The binder, an antibody Fv, covers a mostly helical surface of the bacterial competence protein TfoX. One helix supplies most of that surface, mixing leucines with charged and polar side chains, and neighbouring helices and a loop complete it.

The target sequence: MSKPLQNDLPGLGPKSLAMLAAAGIHDRAALQRLGAVAAYLQIKRAGQPPSLNLLWALEGALTGQHWQTVAREERTRLLLTLDAAQHPPSP

The starting heavy and light chains: VH: QVELVQSGAEVKKPGESLKISCKGSGYSFDYSLMGWVRQAPGKGLEWMGIIFAVDSETRYSPSFQGQVTISADKSISTAYLQWSSLKASDTAMYYCARTLMLGKNFAYAYWGQGTLVTVSS VL: DIALTQPASVSGSPGQSITISCTGTSSDIGAKILISWYQQHPGKAPKLMIYENSNRPSGVSNRFSGSKSGNTASLTISGLQAEDEADYYCSSASHTKYSTVFGGGTKLTVL

Folding the sequences together gives this model.
């Protein structure tokens, strides 16, 4: 039986899983509580900036979409969500 | 506060090149999405295209594909609109506009002051 | 491609309500398309007034309301004031197609 993390997170290869683990994200439940954008930012803060392909893959792992479909159809929403996370709501 | 400051008005001749700029301040430029909008004198707003600052990925309106180049330089928080060979029909006001996610979609929440480009023979 | 048709002009008197329509010409103002409205005073950049058909950004008066029914979106301005005299544009943006379209614009005159 493959590792529970790999089975729970389709589309994430060993490098992606290692980046998640290095950022303290060890299972699907942790990733699901954060969401793809917050997890991406947590990985970024823990090391070198990851590629946007990781962002697409994180979202696809949670939604069941292929990462290429995410990159085509959700790019704007995900990047604007990242933008909002770096520009807190007006006081 | 979020502010978009565009380069000054331009008077050009047909065939000349031009690159106009839009500098963002008061926010993180890195993951922003910047649009360009044209308004010919006395006419309506026309969407030209967008750029994702993070990786310079662009999308163009079919009407402007191959007519202009949209680019960005993250290190100075600046987006650009560029022509290799201006035409008289390029005479217009050009706006940059920053998107925000508002609900489940985006809209152009912040606008530059506009750059008037006049192309005459 | 999607196209958005607006009346060229509308007018009203102070205190009245007016409505500006925005109709899809190729059937694309359906249930899934979200409309924004922009106000533009002469010589000024556009200002976002309505997003997602009916939502107001912070700082926009509740005199401005938006709705969508079938293939038509509407901007309604109640309690019309002199400063409402401007051009108004509807717009449709698609994050899945990475595209935006503006309507042709409507000049509002306050009599």
């Amino acid at each position: 039986m493959s590792k529970p993390l790999q089975n729970d997170l389709p589309g994430l290869g060993p490098k992606s899983l290692a980046m998640l683990a290095a950022a303290g994200i060890h299972d699907r439940a942790a990733l699901q509580r954060l969401g793809a954008v917050a997890a991406y930012l947590q990985i970024k803060r823990a090391g070198q900036p990851p590629s946007l392909n990781l962002l697409w893959a994180l979202e696809g792992a949670l939604t069941g979409q292929h990462w290429q479909t995410v990159a085509r159809e959700e790019r704007t929403r995900l990047l604007l969500t990242l933008d909002a996370a770096q520009h807190p709501p007006s006081p | 506060q979020v502010e978009l400051v565009q380069s000054g008005a331009e008077v050009k001749k047909p065939g000349e090149s031009l690159k106009i700029s839009c500098k963002g301040s008061g926010y993180s430029f890195d993951y922003s999405l910047m649009g360009w909008v044209r308004q010919a004198p006395g006419k309506g707003l026309e969407w030209m295209g967008i750029i994702f600052a993070v990786d310079s990925e662009t999308r163009y309106s079919p009407s402007f594909q191959g007519q202009v180049t949209i680019s960005a330089d993250k290190s100075i928080s600046t987006a650009y609109l560029q022509w290799s060979s201006l035409k008289a029909s390029d005479t217009a006001m050009y706006y940059c506009a920053r998107t925000l996610m508002l609900g489940k979609n985006f809209a152009y929440a912040y606008w530059g002051q506009g750059t008037l480009v006049t192309v005459s023979s | 491609d999607i196209a958005l048709t607006q009346p060229a002009s509308v007018s009203g008197s102070p205190g009245q309500s007016i409505t500006i329509s925005c109709t899809g010409t190729s059937s694309d103002i359906g249930a899934k398309i979200l409309i924004s409205w922009y106000q533009q005073h002469p010589g000024k950049a556009p200002k976002l007034m309505i997003y997602e058909n009916s939502n107001r950004p912070s700082g926009v008066s509740n005199r401005f309301s938006g709705s969508k029914s079938g293939n038509t979106a509407s901007l309604t301005i109640s309690g019309l004031q002199a400063e409402d005299e401007a051009d108004y544009y509807c717009s449709s943006a698609s994050h899945t197609k990475y595209s935006t379209v503006f309507g042709g614009g409507t000049k509002l005159t306050v009599l």

All structures and binding effects described here are predicted by computation, and none is measured. Numbering runs sequentially along each chain rather than by an antibody scheme. Binder residues are marked heavy or light, and unmarked residues belong to the target. Each trial makes one or more replacements in the parent sequence, meaning the best design so far, and is judged against it.

Does heavy Y31R/light T96Y do anything to binding at all?

Yes, it is predicted to weaken it greatly. In the parent sequence, heavy Y31 in CDR-H1 nestles against Y40, L82, D83 and Q86 and hydrogen bonds to K44, while light T96 in CDR-L3 has no stable partner. The variant cannot be placed reliably on the target, so its contacts are unknown. Trading a well-surrounded ring for a positive charge near K44 is a plausible cause, although the light replacement may contribute.

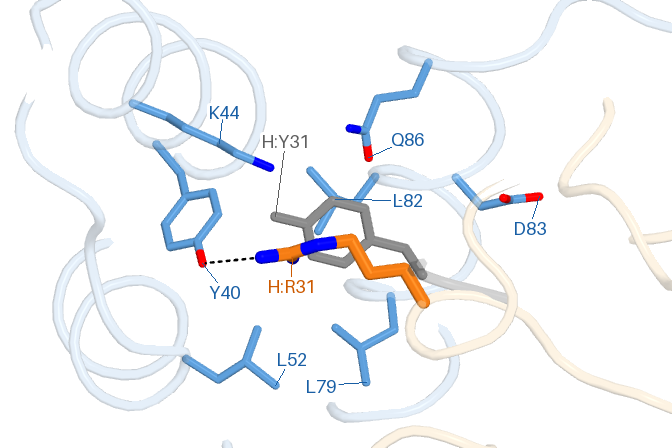
Heavy Y31R near target Y40, K44, L82, D83 and Q86, with the old side chain gray, the new one orange and target residues blue. These views use one predicted model apiece and draw its polar contacts as dashes; some don't hold up in repeat predictions, and the text doesn't count them.

Which direction does binding move with light H95L?

Nowhere; the prediction stays about flat. Light H95 in CDR-L3 rests against T76. The leucine keeps that contact, reaches R77 and adds a backbone hydrogen bond to T76, but elsewhere heavy D55 loses its packing against L52. These shifts may offset each other, and the parent sequence stays as it is.

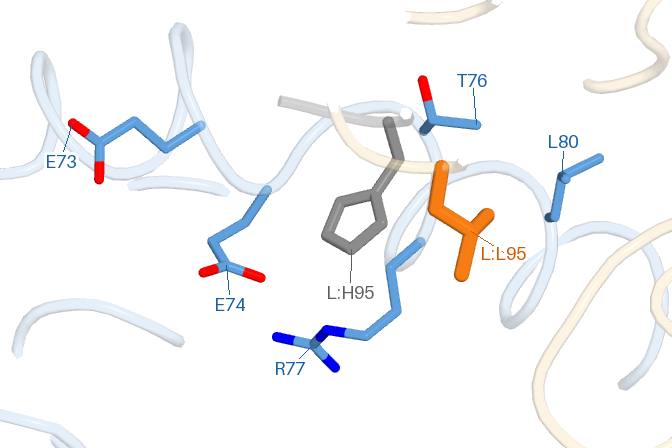
Light H95L beside target T76, R77 and L80.

In terms of binding, is heavy F52V/R98N an improvement or a regression?

A large predicted regression. Heavy F52 in CDR-H2 lies across R75, T76 and L79, and heavy R98 in CDR-H3 forms a salt bridge with D83. No trustworthy complex emerges for the variant. Valine covers much less helix than a phenyl ring, and asparagine has no charge to pair with aspartate, so either loss could be responsible.

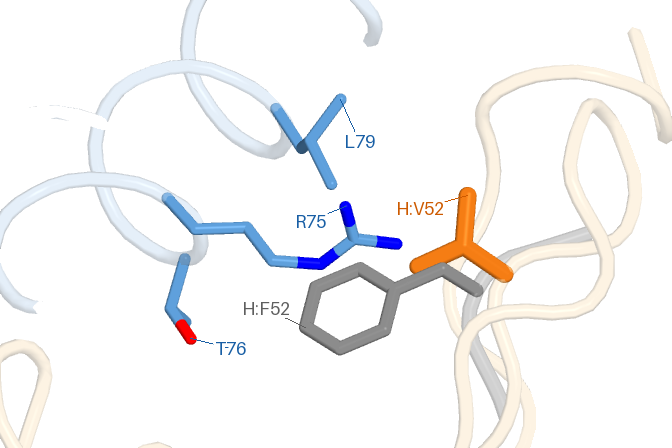
Heavy F52V with target R75, T76 and L79.

Does heavy L33I/V54L make this a better or a worse binder?

A far worse one, as modelled. Heavy L33 meets L80, and heavy V54 sits against L52 and L79. Both replacements keep the hydrophobic character, yet the variant has no dependable placement. Shape may be the issue, since isoleucine branches closer to the backbone than leucine does, and leucine needs more room than valine.

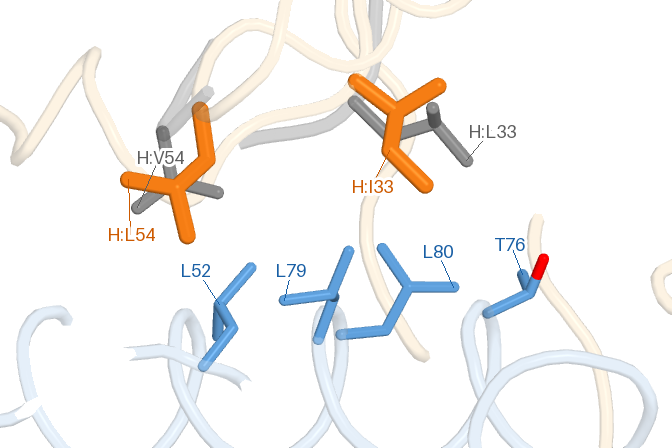
Heavy L33I/V54L among target L52, T76, L79 and L80.

Does the heavy Y27R/D55T variant hold on to the target more tightly?

Seemingly not; its predicted grip loosens sharply. In the parent sequence, heavy Y27 leans on H87 in the target's loop, while heavy D55 touches L52 and makes a salt bridge with R75. The variant's position is too uncertain to read contacts from. Threonine cannot balance the charge on R75, and arginine puts a flexible cation in place of a ring, but their shares in the decline cannot be separated.

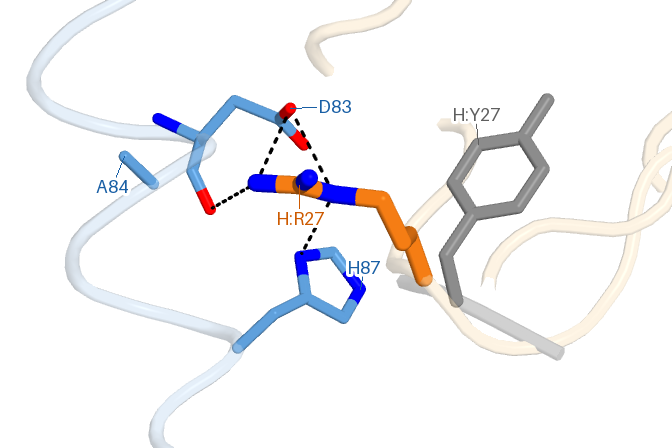
Heavy Y27R near target D83, A84 and H87.

Does heavy Y31R/L33K weaken binding?

Yes, severely, according to the prediction. Heavy Y31 ordinarily fits among Y40, L82, D83 and Q86, with heavy L33 against L80. No convincing arrangement is found once both carry a positive charge. Lysine is presumably a poor partner for L80, because burying a charge beside leucine is costly, and the arginine may be repelled by K44.

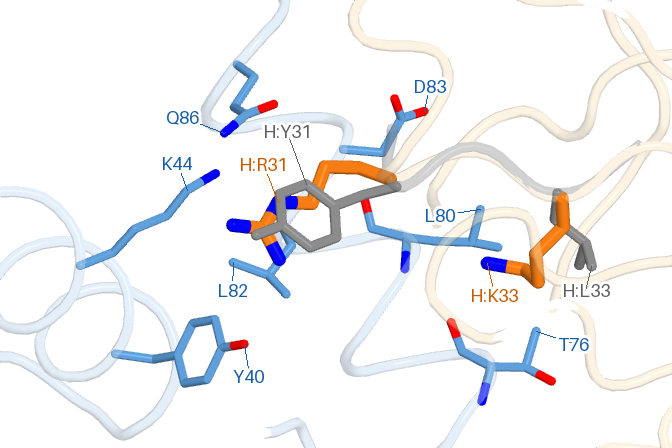
Heavy Y31R/L33K, laid onto the parent's pose, near target Y40, K44, L80 and D83.

Does heavy F52W/D55W have any effect on binding?

Yes, computed binding becomes much weaker. Heavy F52 and heavy D55 both engage R75, the first by packing and the second by charge, and where the tryptophans would settle is unresolved. Such bulky rings may crowd CDR-H2 against the helix, and neither can supply the aspartate's salt bridge.

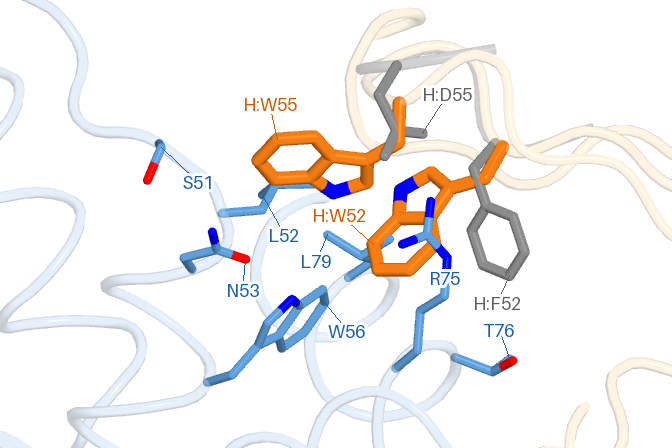
Heavy F52W/D55W, laid onto the parent's pose, with target L52, R75, T76 and L79.

Which way does binding move with heavy Y31A/E57Y?

Steeply downward, in the prediction. Alanine removes the ring and hydroxyl that heavy Y31 presents to the patch around Y40 and K44. Tyrosine takes away the negative charge of heavy E57, which lies against R75. With no reliable structure for the variant, the reason is an inference, but a gap left at heavy position 31 could well be costly.

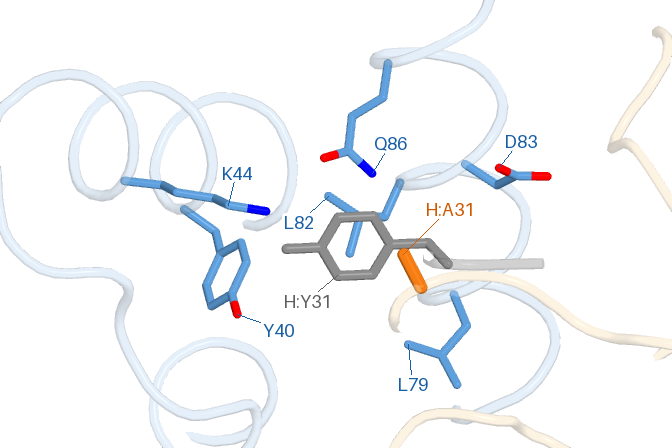
Heavy Y31A facing target Y40, K44, L82, D83 and Q86.

Is heavy Y31R/R98A an improvement or a regression over the parent sequence?

A regression, and the computed drop is large. Both original residues meet D83, heavy Y31 through packing and heavy R98 through a salt bridge. The variant still offers an arginine in that neighbourhood, yet it finds no clear seat on the target. A nearby positive charge apparently cannot stand in for the original pair.

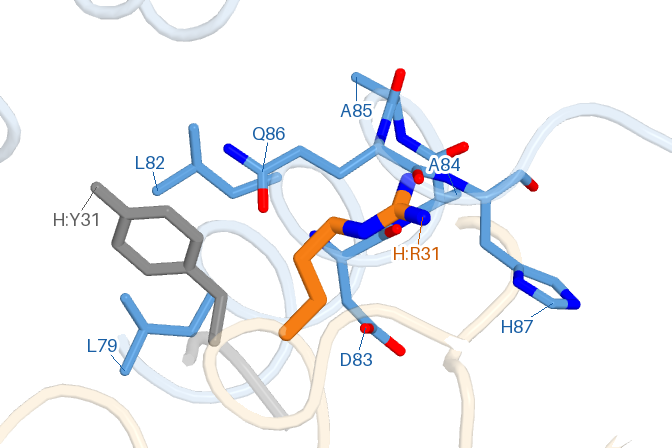
Heavy Y31R, laid onto the parent's pose, near target L82, D83, Q86 and H87.

Does heavy T99A turn this into a better or a worse binder?

A better one, by prediction. This CDR-H3 position only grazes L80 and D83, whether it holds threonine or alanine, so the contacts do not explain the gain. A smaller side chain might help the loop settle next to heavy R98. Heavy T99A is carried forward into the parent sequence.

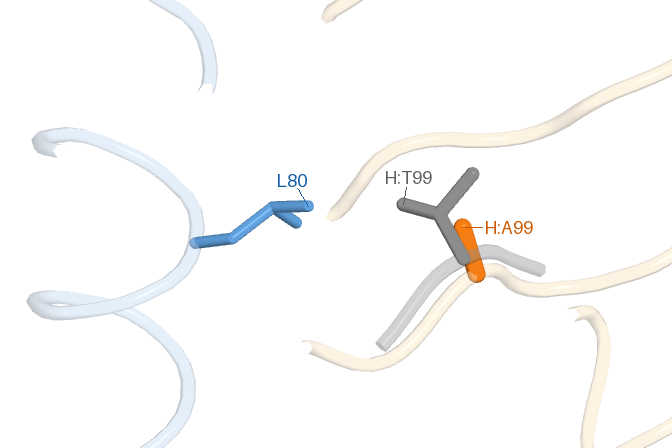
Heavy T99A beside target L80.

Does the heavy S32V/light Y98A variant grip the target more tightly?

Seemingly yes, and by a wide predicted margin. Heavy position 32 just brushes D83 before and after. Light Y98 rests on T76 in the current parent sequence, whereas the alanine hardly reaches it. Meanwhile heavy D55 loses its packing with L52, and heavy R59 comes close to the similarly charged R75. None of this accounts for the gain, though removing a bulky ring could ease the fit of CDR-L3. Both replacements enter the parent sequence.

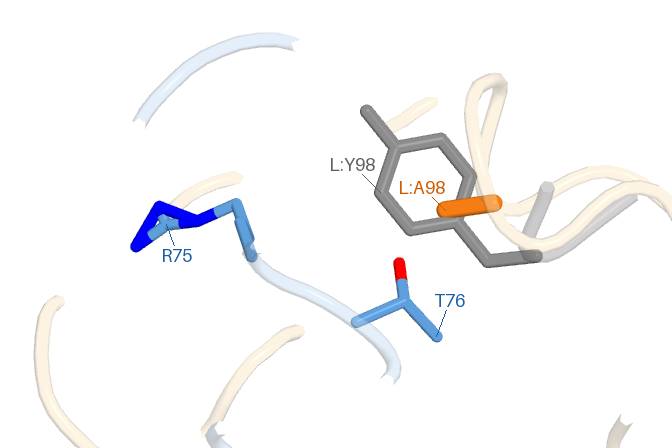
Light Y98A next to target R75 and T76.

Does light T96K weaken binding?

No, predicted binding looks unaffected. Light T96 skims R72 and E73, and the lysine forms a salt bridge with E73, while heavy D55 regains its contact with L52. An ion pair at the rim of an interface often earns little, since water already serves both charges well, and that may apply here. The replacement is not kept.

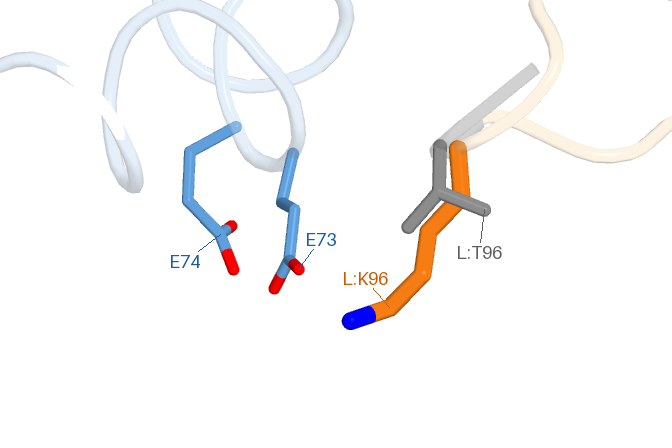
Light T96K with target E73 and E74.

Does heavy F52N/F106V change binding at all?

Yes, it is expected to weaken it drastically. Heavy F52 covers R75, T76 and L79, and heavy F106 in CDR-H3 covers T76 and L80. The variant yields no credible complex. A small polar amide and a short branched side chain probably leave the helix's leucines poorly covered, although the trial cannot say which ring matters more.

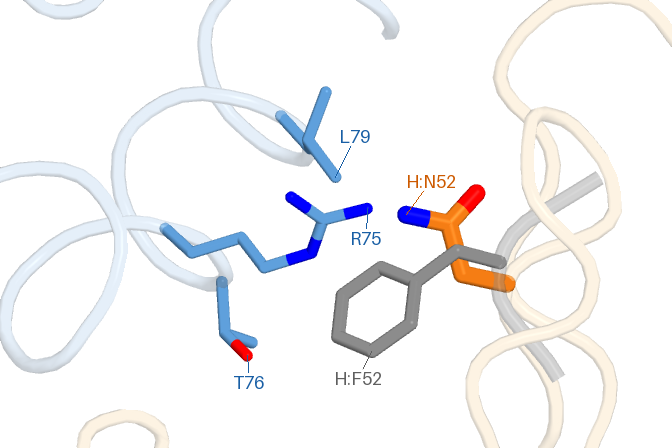
Heavy F52N opposite target R75, T76 and L79.

In which direction does heavy Y27S/R98T move binding?

Downward, as modelled. Serine at heavy position 27 still contacts H87, as the tyrosine does. Heavy R98, however, has a salt bridge with D83 and, in this parent sequence, a hydrogen bond to H87, and the threonine makes no lasting contact at all. The lost charge pair is the likelier cause, though serine's smaller surface may also count.

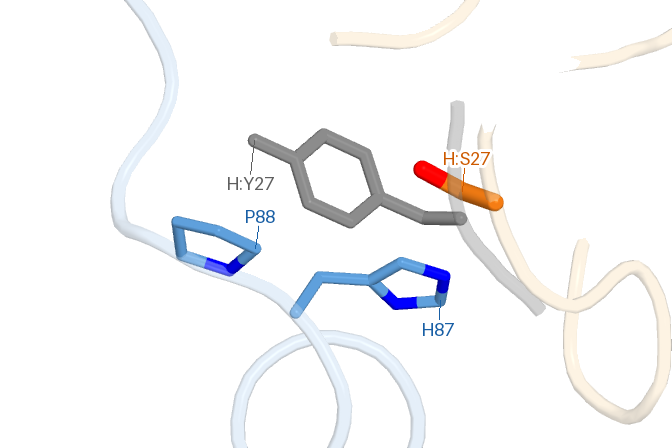
Heavy Y27S beside target H87 and P88.

For binding, is light T96I an improvement or a regression?

Neither; it is predicted to perform on par with the parent sequence. Isoleucine, like threonine, makes only glancing contact with R72 and E73, so its extra hydrophobic surface seems to find little to cover. The threonine stays.

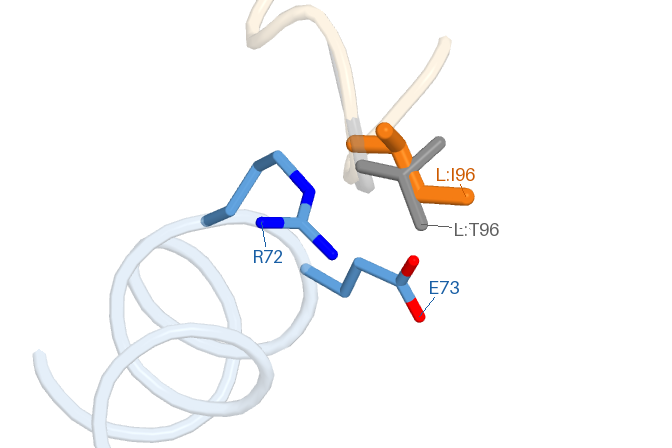
Light T96I near target R72 and E73.

Does heavy V32S/light H95L give a better or a worse binder?

A better one, the prediction says. Heavy position 32 returns to serine and remains at the fringe of D83. Light L95 keeps the histidine's packing and backbone hydrogen bond with T76 and extends to R77. Heavy Y31 also exchanges its hydrogen bond to K44 for one to Y40 and packs against that ring. Light H95L alone is neutral in the starting design, so the gain could reflect the serine, the changed background or the combination. Both replacements are kept.

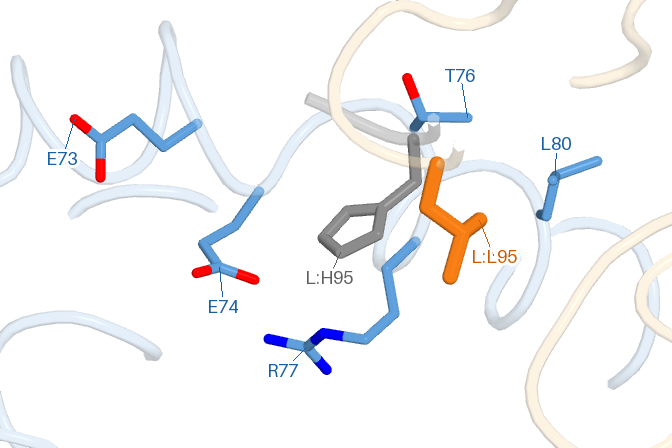
Light H95L alongside target T76, R77 and L80.

This variant is the best overall and is predicted to bind far better than the start, from which it differs by heavy T99A/light H95L/light Y98A.

Its sequence: VH: QVELVQSGAEVKKPGESLKISCKGSGYSFDYSLMGWVRQAPGKGLEWMGIIFAVDSETRYSPSFQGQVTISADKSISTAYLQWSSLKASDTAMYYCARALMLGKNFAYAYWGQGTLVTVSS VL: DIALTQPASVSGSPGQSITISCTGTSSDIGAKILISWYQQHPGKAPKLMIYENSNRPSGVSNRFSGSKSGNTASLTISGLQAEDEADYYCSSASLTKASTVFGGGTKLTVL

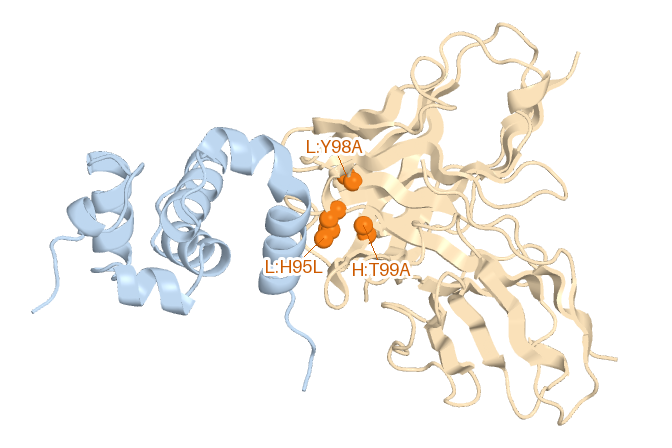
The whole final complex, with the target pale blue, the binder pale orange and side chains that differ from the start as orange spheres.

What, then, does this target want from a binder?

The predictions favor a heavy chain that lays closely fitted hydrophobic side chains over the target's leucines: heavy F52 and heavy V54 on L79, the latter also on L52, and heavy L33, heavy M101 and heavy F106 on L80. Around that core they favor complementary charges, heavy D55 for R75 and heavy R98 for D83, along with the ring and hydroxyl of heavy Y31 beside Y40 and K44. This picture rests on contacts and paired replacements, so the weight of each residue is uncertain.

At the margins, the favored design has alanine at heavy 99 and light 98, serine at heavy 32 and leucine at light 95, while light 96 accepts threonine, lysine or isoleucine about equally. The predictions argue against putting positive charge into the packed positions of CDR-H1, removing the heavy chain's salt bridges, or changing the size and branching of the core side chains, even when the replacement looks conservative.